Engineer: The target is dUTP diphosphatase from Bacillus: MQKRRSPREVILEEYVDGFHFILSLGLYIEYDRYIDEIKNHYRSNSHNYRYSSLTKQFIMIYDAALNFAIRDALYKKLFTLYLCLGDMLGFTHAEIGQAYMKKNEVNHQRQDFS

The starting antibody Fv, numbered sequentially along each chain, is: VH: QVQLQESGPGLVKPSETLSLTCTVSGFSISNRGWHWVRQAPGKGLEWLGVIAALGITNYNTPFTSRLTISVDTSKNQFSLKLSSVTAADTAVYYCANILSFGAQHWGQGTLVTVSS VL: EIVLTQSPDFQSVTPKEKVTITCRASQSVENYLHWYQQKPDQSPKLLIKHASTLASGIPSRFSGSGSGTDFTLTINSLEAEDAATYYCQQVYSSTYTFGQGTKLEIK

Folding the sequences together gives this model.
Amino acid sequence: MQKRRSPREVILEEYVDGFHFILSLGLYIEYDRYIDEIKNHYRSNSHNYRYSSLTKQFIMIYDAALNFAIRDALYKKLFTLYLCLGDMLGFTHAEIGQAYMKKNEVNHQRQDFS
Amino acid sequence: QVQLQESGPGLVKPSETLSLTCTVSGFSISNRGWHWVRQAPGKGLEWLGVIAALGITNYNTPFTSRLTISVDTSKNQFSLKLSSVTAADTAVYYCANILSFGAQHWGQGTLVTVSS
Amino acid sequence: EIVLTQSPDFQSVTPKEKVTITCRASQSVENYLHWYQQKPDQSPKLLIKHASTLASGIPSRFSGSGSGTDFTLTINSLEAEDAATYYCQQVYSSTYTFGQGTKLEIK
Repeated sequence: MQKRRSPREVILEEYVDGFHFILSLGLYIEYDRYIDEIKNHYRSNSHNYRYSSLTKQFIMIYDAALNFAIRDALYKKLFTLYLCLGDMLGFTHAEIGQAYMKKNEVNHQRQDFS
Repeated sequence: QVQLQESGPGLVKPSETLSLTCTVSGFSISNRGWHWVRQAPGKGLEWLGVIAALGITNYNTPFTSRLTISVDTSKNQFSLKLSSVTAADTAVYYCANILSFGAQHWGQGTLVTVSS
Repeated sequence: EIVLTQSPDFQSVTPKEKVTITCRASQSVENYLHWYQQKPDQSPKLLIKHASTLASGIPSRFSGSGSGTDFTLTINSLEAEDAATYYCQQVYSSTYTFGQGTKLEIK
């Protein structure tokens, strides 16, 4: 019988898939030129973007992602909301970075946010 | 290099529809917001509206009843139609891509005169 | 709707002097404000993006500052080629509005 991955490992993999989507949206606004500003927004504002439940956190992420189409200024909010989800799930930025690198050949320029 | 080029009639009669096309080269029109901006002679810049991914549009409030922005991905073009024009719609019309963070691309502008 | 009010509407200035143009928003736009230069018969040219970031190829005598509702464009030592009309634009909301413009002339 093949050993199953832990529930935490499964959730981390799904989180990383979503993180890849967030970074893909960032390419449309050329976010790599502004990565320090985006990271600083998370560091300065994370306490304001962490909601009371995972369900509410997901709702806020989806709302920001849907409105991004006509208001690309929302990218910093979207990025911050998503990193706060990672915090709420108990993942470290190092764990996220390692899991992202394992899934992708693209490395430091997009995923080393910590 | 990314280039935007406006095209269309330079003269439109009152009450008719002003119709312009912007041809985008060097870049795919998909997955970006494409804007129209105008400037009446001697006046300031006026943002008209945007068409974004999935054909989602947003128009400046005074124009919501008269303005249509559309995209033709097969030709890599987006277009403006402004109905029921008057002399007040005489302006240079610019197509543009305007990002909150990133680079901007503007056409050279085309003058449209509304006159009998 | 977010209204941007520029000041002054017009200014005649001496070369090598410092010039300050202001833009006040009717509500906060955070740092989502751009500054443009426009010369006659030309498209607007981006000078400053995100309130304070100098756009590529723009001389260092141009700078921007402010956040929220009050923003400033500064030309530190005016050159003759800087005679133009200057516009602020907010890109914070789903509608992108411009200020009314500030025309600079050289004495």

Analyst: All structures and binding effects here are predicted, not measured, and may be mistaken.

Engineer: With H: and L: marking the antibody's heavy and light chains, and target residues unprefixed, would H:G33K + L:K49W outcompete the starting design?

Analyst: Yes, it is predicted to. H:Gly33 has no stable contact, whereas lysine forms a salt bridge with Asp72, hydrogen-bonds to Ile70's backbone and touches Tyr28. L:Trp49 rests against Tyr34 and removes a positive charge near Arg33. Either mutation could help, and this variant becomes the reference for further changes.

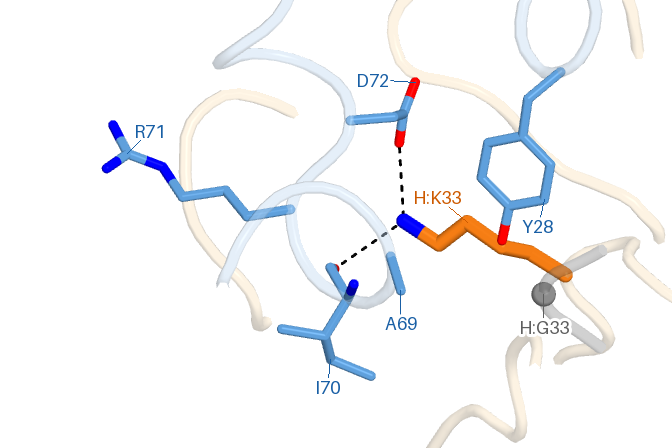
H:G33K near Tyr28, Ile70 and Asp72, with the old side chain gray, the new orange and target residues blue. These views use one predicted model apiece and draw its polar contacts as dashes; the text counts only contacts that most of the models share.

Engineer: True or false: H:N31W + L:W49L binds about as well as the reference?

Analyst: False; predicted binding is weaker. H:Trp31 lies against Tyr28, which asparagine only grazes, but L:Leu49 gives up most of the Tyr34 contact, and H:Lys33 leaves Tyr28. The losses may outweigh the gains.

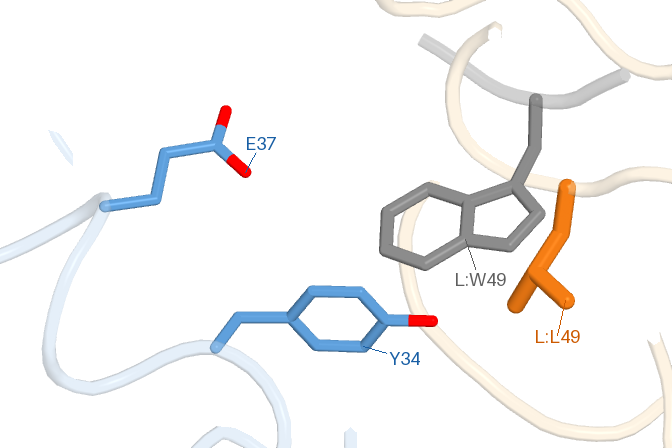
L:W49L beside Tyr34 and Glu37.

Engineer: Your verdict on H:I56F + L:Y92H: tighter, looser or the same?

Analyst: Much looser, as modelled. H:Phe56 hardly reaches Ile70, which isoleucine contacts well. L:His92 keeps its backbone hydrogen bond to Arg71 but loses tyrosine's packing there. Both plausibly loosen the hold on this stretch.

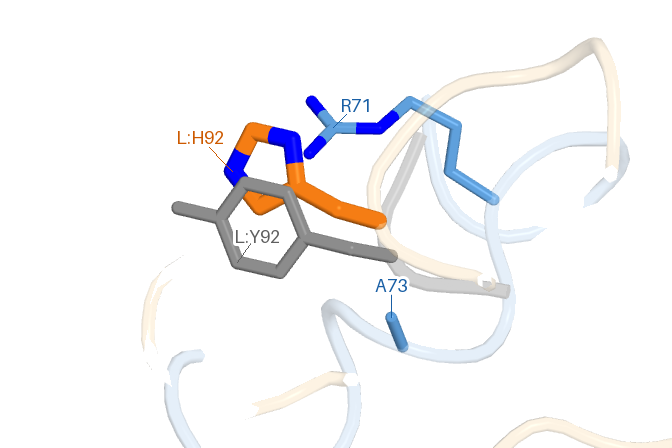
L:Y92H beside Arg71 and Ala73.

Engineer: Would H:S100N + L:S94A outcompete the reference?

Analyst: No, it is expected to lose badly. H:Ser100 hydrogen-bonds to Asp72 through both backbone and side chain, while asparagine merely touches it. L:Ala94 preserves serine's contact with Ile70, so suspicion falls on the heavy-chain mutation.

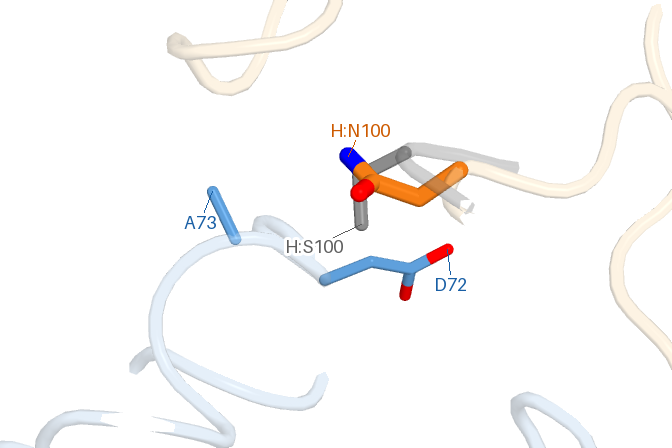
H:S100N beside Asp72 and Ala73.

Engineer: True or false: H:I56L + L:W49K + L:Y92W matches the reference?

Analyst: False; it is predicted to bind better. H:Leu56 retains the Ile70 contact, and L:Trp92 keeps both interactions with Arg71, perhaps offering it a broader ring. Restoring L:Lys49 trades Tyr34 packing for a like charge near Arg33. Elsewhere, H:Leu99 gains Ile29 and H:Phe101 gains Tyr31. No single mutation can be credited; all three enter the reference.

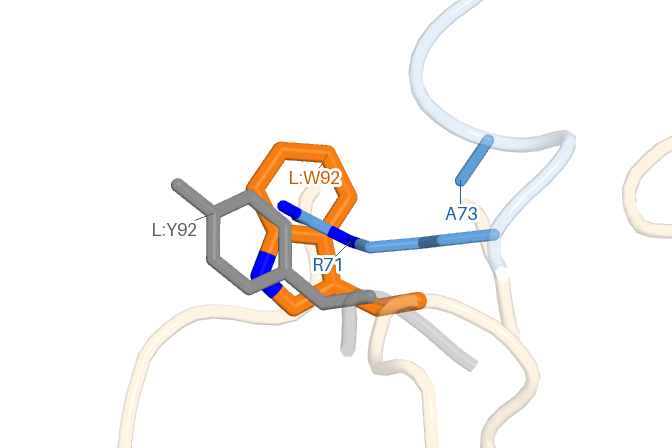
L:Y92W beside Arg71 and Ala73.

Engineer: Is H:K33Y tighter, looser or the same?

Analyst: Far looser in the prediction. Tyrosine lies against Ala69, Ile70 and Asp72 and bonds to Phe68's backbone, but loses lysine's salt bridge and its bond to Ile70's backbone. Extra surface apparently cannot replace a positive charge facing Asp72.

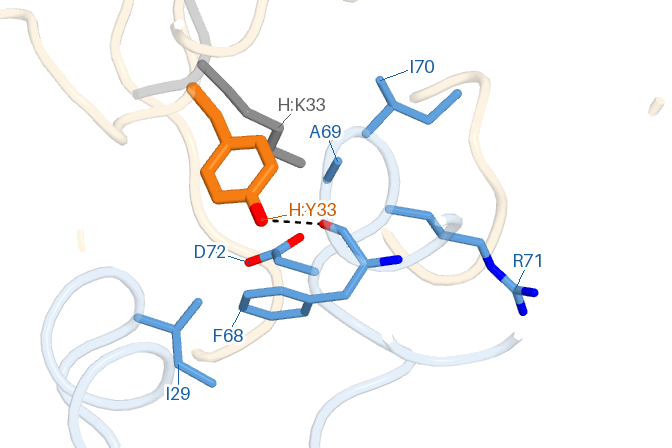
H:K33Y among Phe68, Ala69, Ile70 and Asp72.

Engineer: Would H:T57E + H:N58L + L:Y32K outcompete the reference?

Analyst: No, it is predicted to lose heavily. In the reference, H:Thr57 grazes Ile70, H:Asn58 rests against it, and L:Tyr32 engages Ala73 and Lys76. The variant cannot be placed reliably on the target, so its contacts offer no explanation.

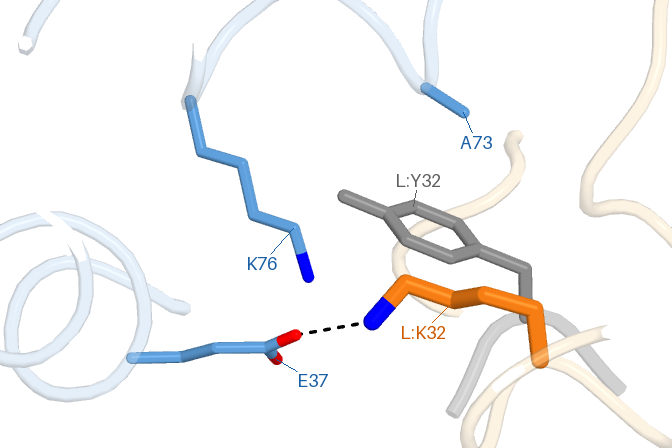
The L:Y32K site with Glu37, Ala73 and Lys76.

Engineer: True or false: H:N58G + H:L99Q + L:L54H and the reference bind about equally?

Analyst: False; computed binding is far weaker. H:Gly58 nearly loses Ile70, and H:Gln99 exchanges leucine's hydrophobic contact with Ile29 for a hydrogen bond to Tyr28's backbone. L:His54 drops a marginal Arg33 contact. Reduced packing against the two isoleucines is a plausible cause.

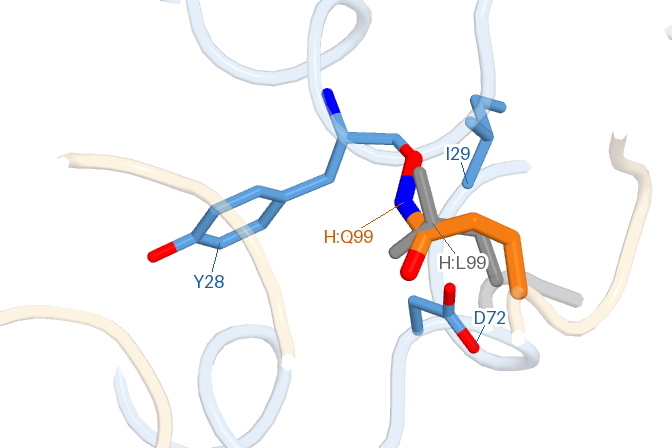
H:L99Q near Tyr28, Ile29 and Asp72.

Engineer: What is the verdict on H:S100H?

Analyst: Much looser, by prediction. Serine bonds twice to Asp72 and nestles against Ala73, whereas histidine makes no lasting contact. Together with the asparagine variant, this suggests a site suited to a small hydroxyl side chain.

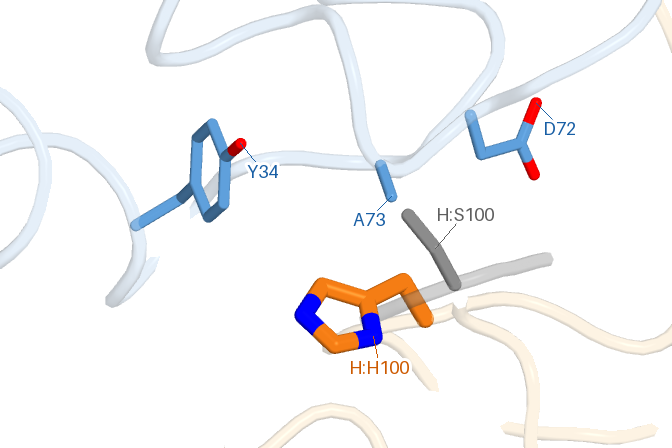
H:S100H near Tyr34, Asp72 and Ala73.

Engineer: Would H:A52L + L:L54Y outcompete the reference?

Analyst: No, it is expected to fall far behind. H:Leu52 touches Ile70 as alanine does, but the antibody shifts, and H:Lys33 and H:Leu56 lose that residue. L:Tyr54 loses leucine's faint Arg33 contact. Crowding by H:Leu52 is possible, though the pair does not isolate it.

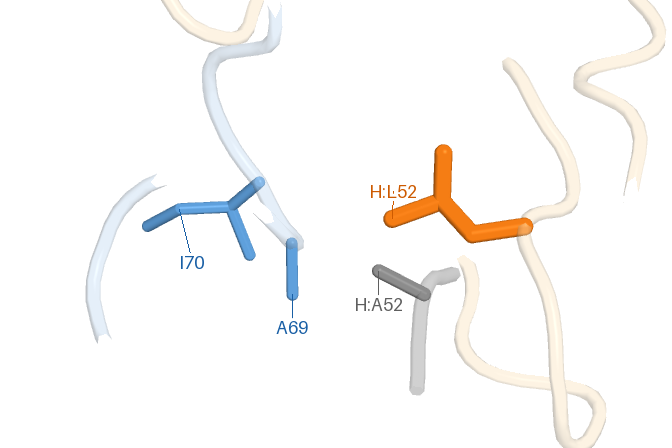
H:A52L beside Ala69 and Ile70.

Engineer: True or false: H:R32W leaves binding about the same?

Analyst: False; modelled binding is much worse. Tryptophan covers Tyr28, which arginine only brushes, yet H:Leu56 and H:Asn58 leave Ile70, and H:Lys33 loses its hydrogen bond there. Accommodating the ring seems to disturb neighboring contacts.

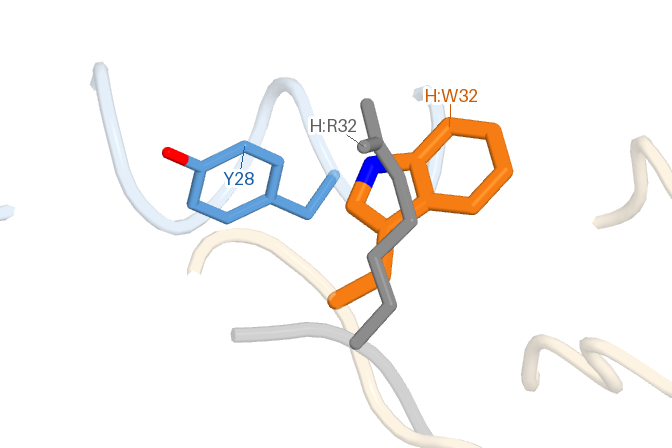
H:R32W beside Tyr28.

Engineer: Tighter, looser or the same for L:H50N?

Analyst: Looser, as predicted. Histidine sits against Tyr34 and Glu37 and hydrogen-bonds to the latter. Asparagine holds neither, perhaps because it is shorter and lacks the ring.

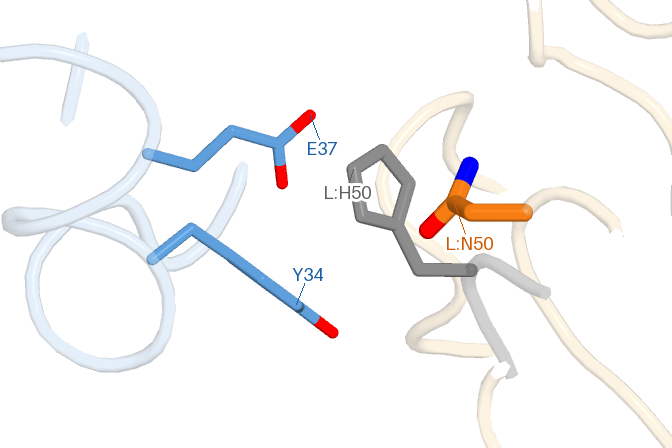
L:H50N beside Tyr34 and Glu37.

Engineer: Would L:Y32K alone outcompete the reference?

Analyst: No, it is predicted to lose by a wide margin, again without a reliable placement. Tyrosine's hydrogen bond to Ala73's backbone and its packing against Ala73 and Lys76 appear important. This mutation could suffice to explain the earlier triple variant containing it.

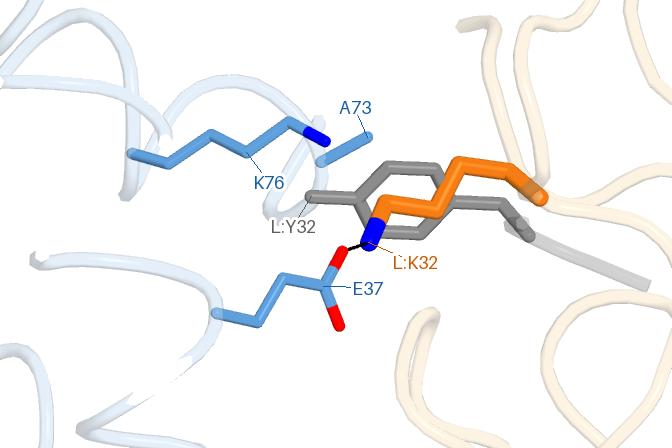
The L:Y32K site with Glu37, Ala73 and Lys76.

Engineer: True or false: H:F101T + L:T53S is level with the reference?

Analyst: False; expected binding is weaker. H:Phe101 fits among Ile29, Tyr31, Tyr34 and Ile38. Threonine keeps the tyrosines and bonds to Ile29's backbone, but loses packing with both isoleucines. L:Ser53 only skims Arg33 and Tyr34, losing threonine's hydrogen bond to Tyr34. Both smaller residues probably fill the interface less well.

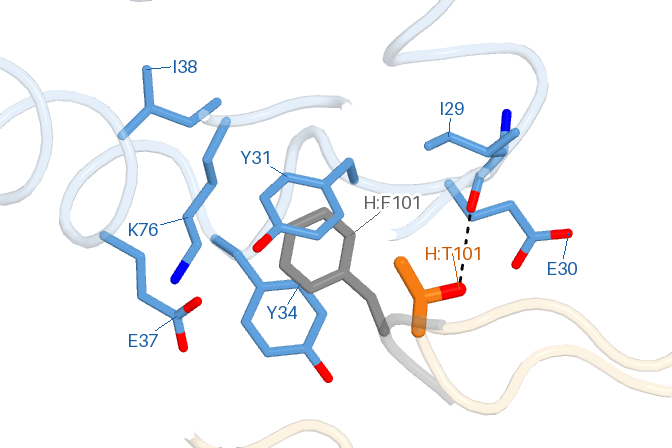
H:F101T among Ile29, Tyr31, Tyr34 and Ile38.

Engineer: Your verdict on H:T57F?

Analyst: Tighter, in the prediction. Threonine and phenylalanine both only graze Ile70, so direct contacts do not explain it. Elsewhere, H:Val50 gains Ile70, H:Lys33 gains Ala69 and H:Leu99 gains Asp72, while H:Lys33 and L:Tyr96 lose hydrogen bonds. The effect may be indirect. H:Phe57 joins the reference.

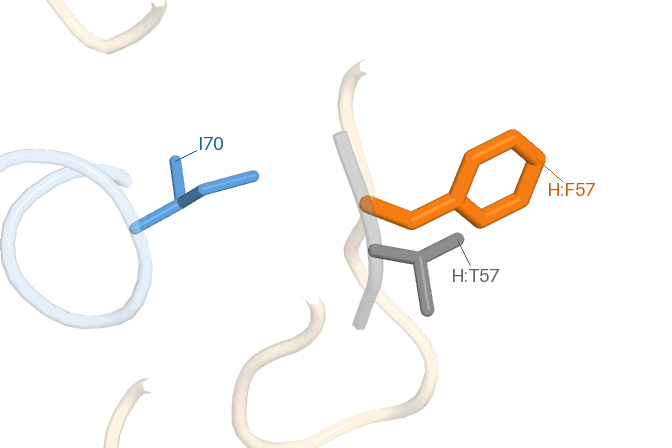
H:T57F near Ile70.

Engineer: Would H:K33I + H:A53I + L:W92Y outcompete this reference?

Analyst: No, it is computed to bind far worse. H:Ile33 cannot form the Asp72 salt bridge, H:Ile53 hardly meets Ala69, like the alanine it replaces, and L:Tyr92 keeps the backbone bond to Arg71 without the packing. The missing charge is a likely contributor, given H:K33Y.

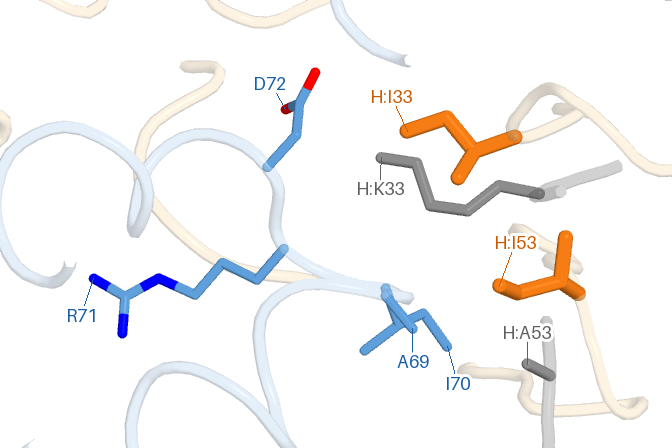
H:K33I + H:A53I near Ala69, Ile70 and Asp72.

Engineer: True or false: L:Y32R binds about as well as the reference?

Analyst: False; predicted binding is much weaker. Arginine gains a salt bridge with Glu37, but abandons tyrosine's packing and Ala73 hydrogen bond and puts positive charge near Lys76. The new bridge apparently cannot compensate.

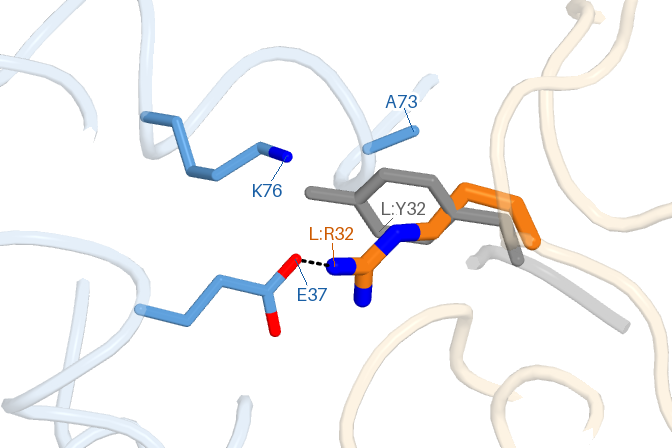
L:Y32R among Glu37, Ala73 and Lys76.

Engineer: Is H:L99H + H:F101W + L:Y32E tighter, looser or the same?

Analyst: Far looser, as modelled. H:His99 keeps Ile29 but loses Asp72, and H:Trp101 trades Tyr31 and Ile38 for Lys76. L:Glu32 forms a salt bridge with Lys76 but loses the Ala73 hydrogen bond, while H:Ser100 loses its side-chain bond to Asp72. The causes cannot be separated, but complementary charge does not rescue this combination.

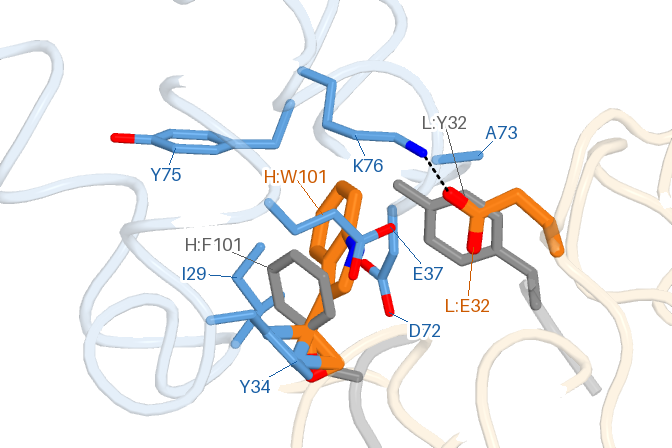
H:F101W + L:Y32E near Ile29, Tyr34, Ala73 and Lys76.

Engineer: Which design comes out best overall?

Analyst: The one carrying H:G33K + H:I56L + H:T57F + L:Y92W, predicted to bind far better than the start, with a confidently modelled interface: VH: QVQLQESGPGLVKPSETLSLTCTVSGFSISNRKWHWVRQAPGKGLEWLGVIAALGLFNYNTPFTSRLTISVDTSKNQFSLKLSSVTAADTAVYYCANILSFGAQHWGQGTLVTVSS VL: EIVLTQSPDFQSVTPKEKVTITCRASQSVENYLHWYQQKPDQSPKLLIKHASTLASGIPSRFSGSGSGTDFTLTINSLEAEDAATYYCQQVWSSTYTFGQGTKLEIK

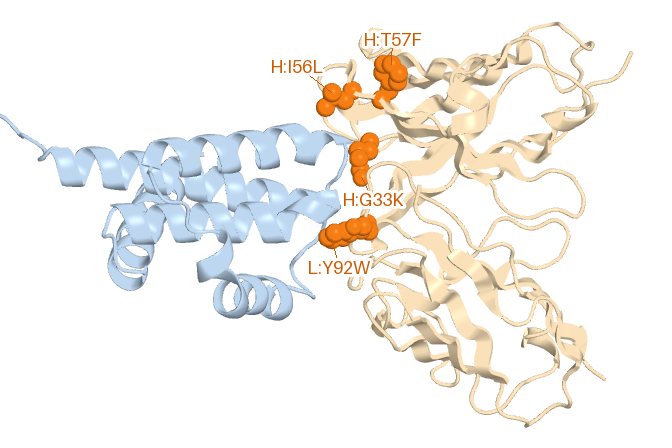
The final complex, with the target pale blue, the binder pale orange and side chains differing from the start as orange spheres.

Engineer: What does this target want from a binder?

Analyst: The predictions favor meeting Asp72 with a positive charge, H:Lys33, and a small hydroxyl, H:Ser100. They favor aliphatic side chains around Ile70, from H:Val50, H:Ala52 and H:Leu56, and hydrophobic cover for the patch around Ile29 and Tyr34, from H:Leu99 and H:Phe101. Rings suit the light chain: L:Tyr32 against Ala73 and Lys76, L:His50 against Tyr34 and Glu37, and L:Trp92 against Arg71. H:Phe57 is also favored, for unclear reasons.

They argue against enlarging H:Ser100, replacing H:Lys33 with a neutral residue, putting charge in place of L:Tyr32, or swapping H:Arg32 for tryptophan. Less certainly, because the evidence comes from combined mutations, they discourage enlarging H:Ala52 or making H:Leu99 or H:Phe101 polar.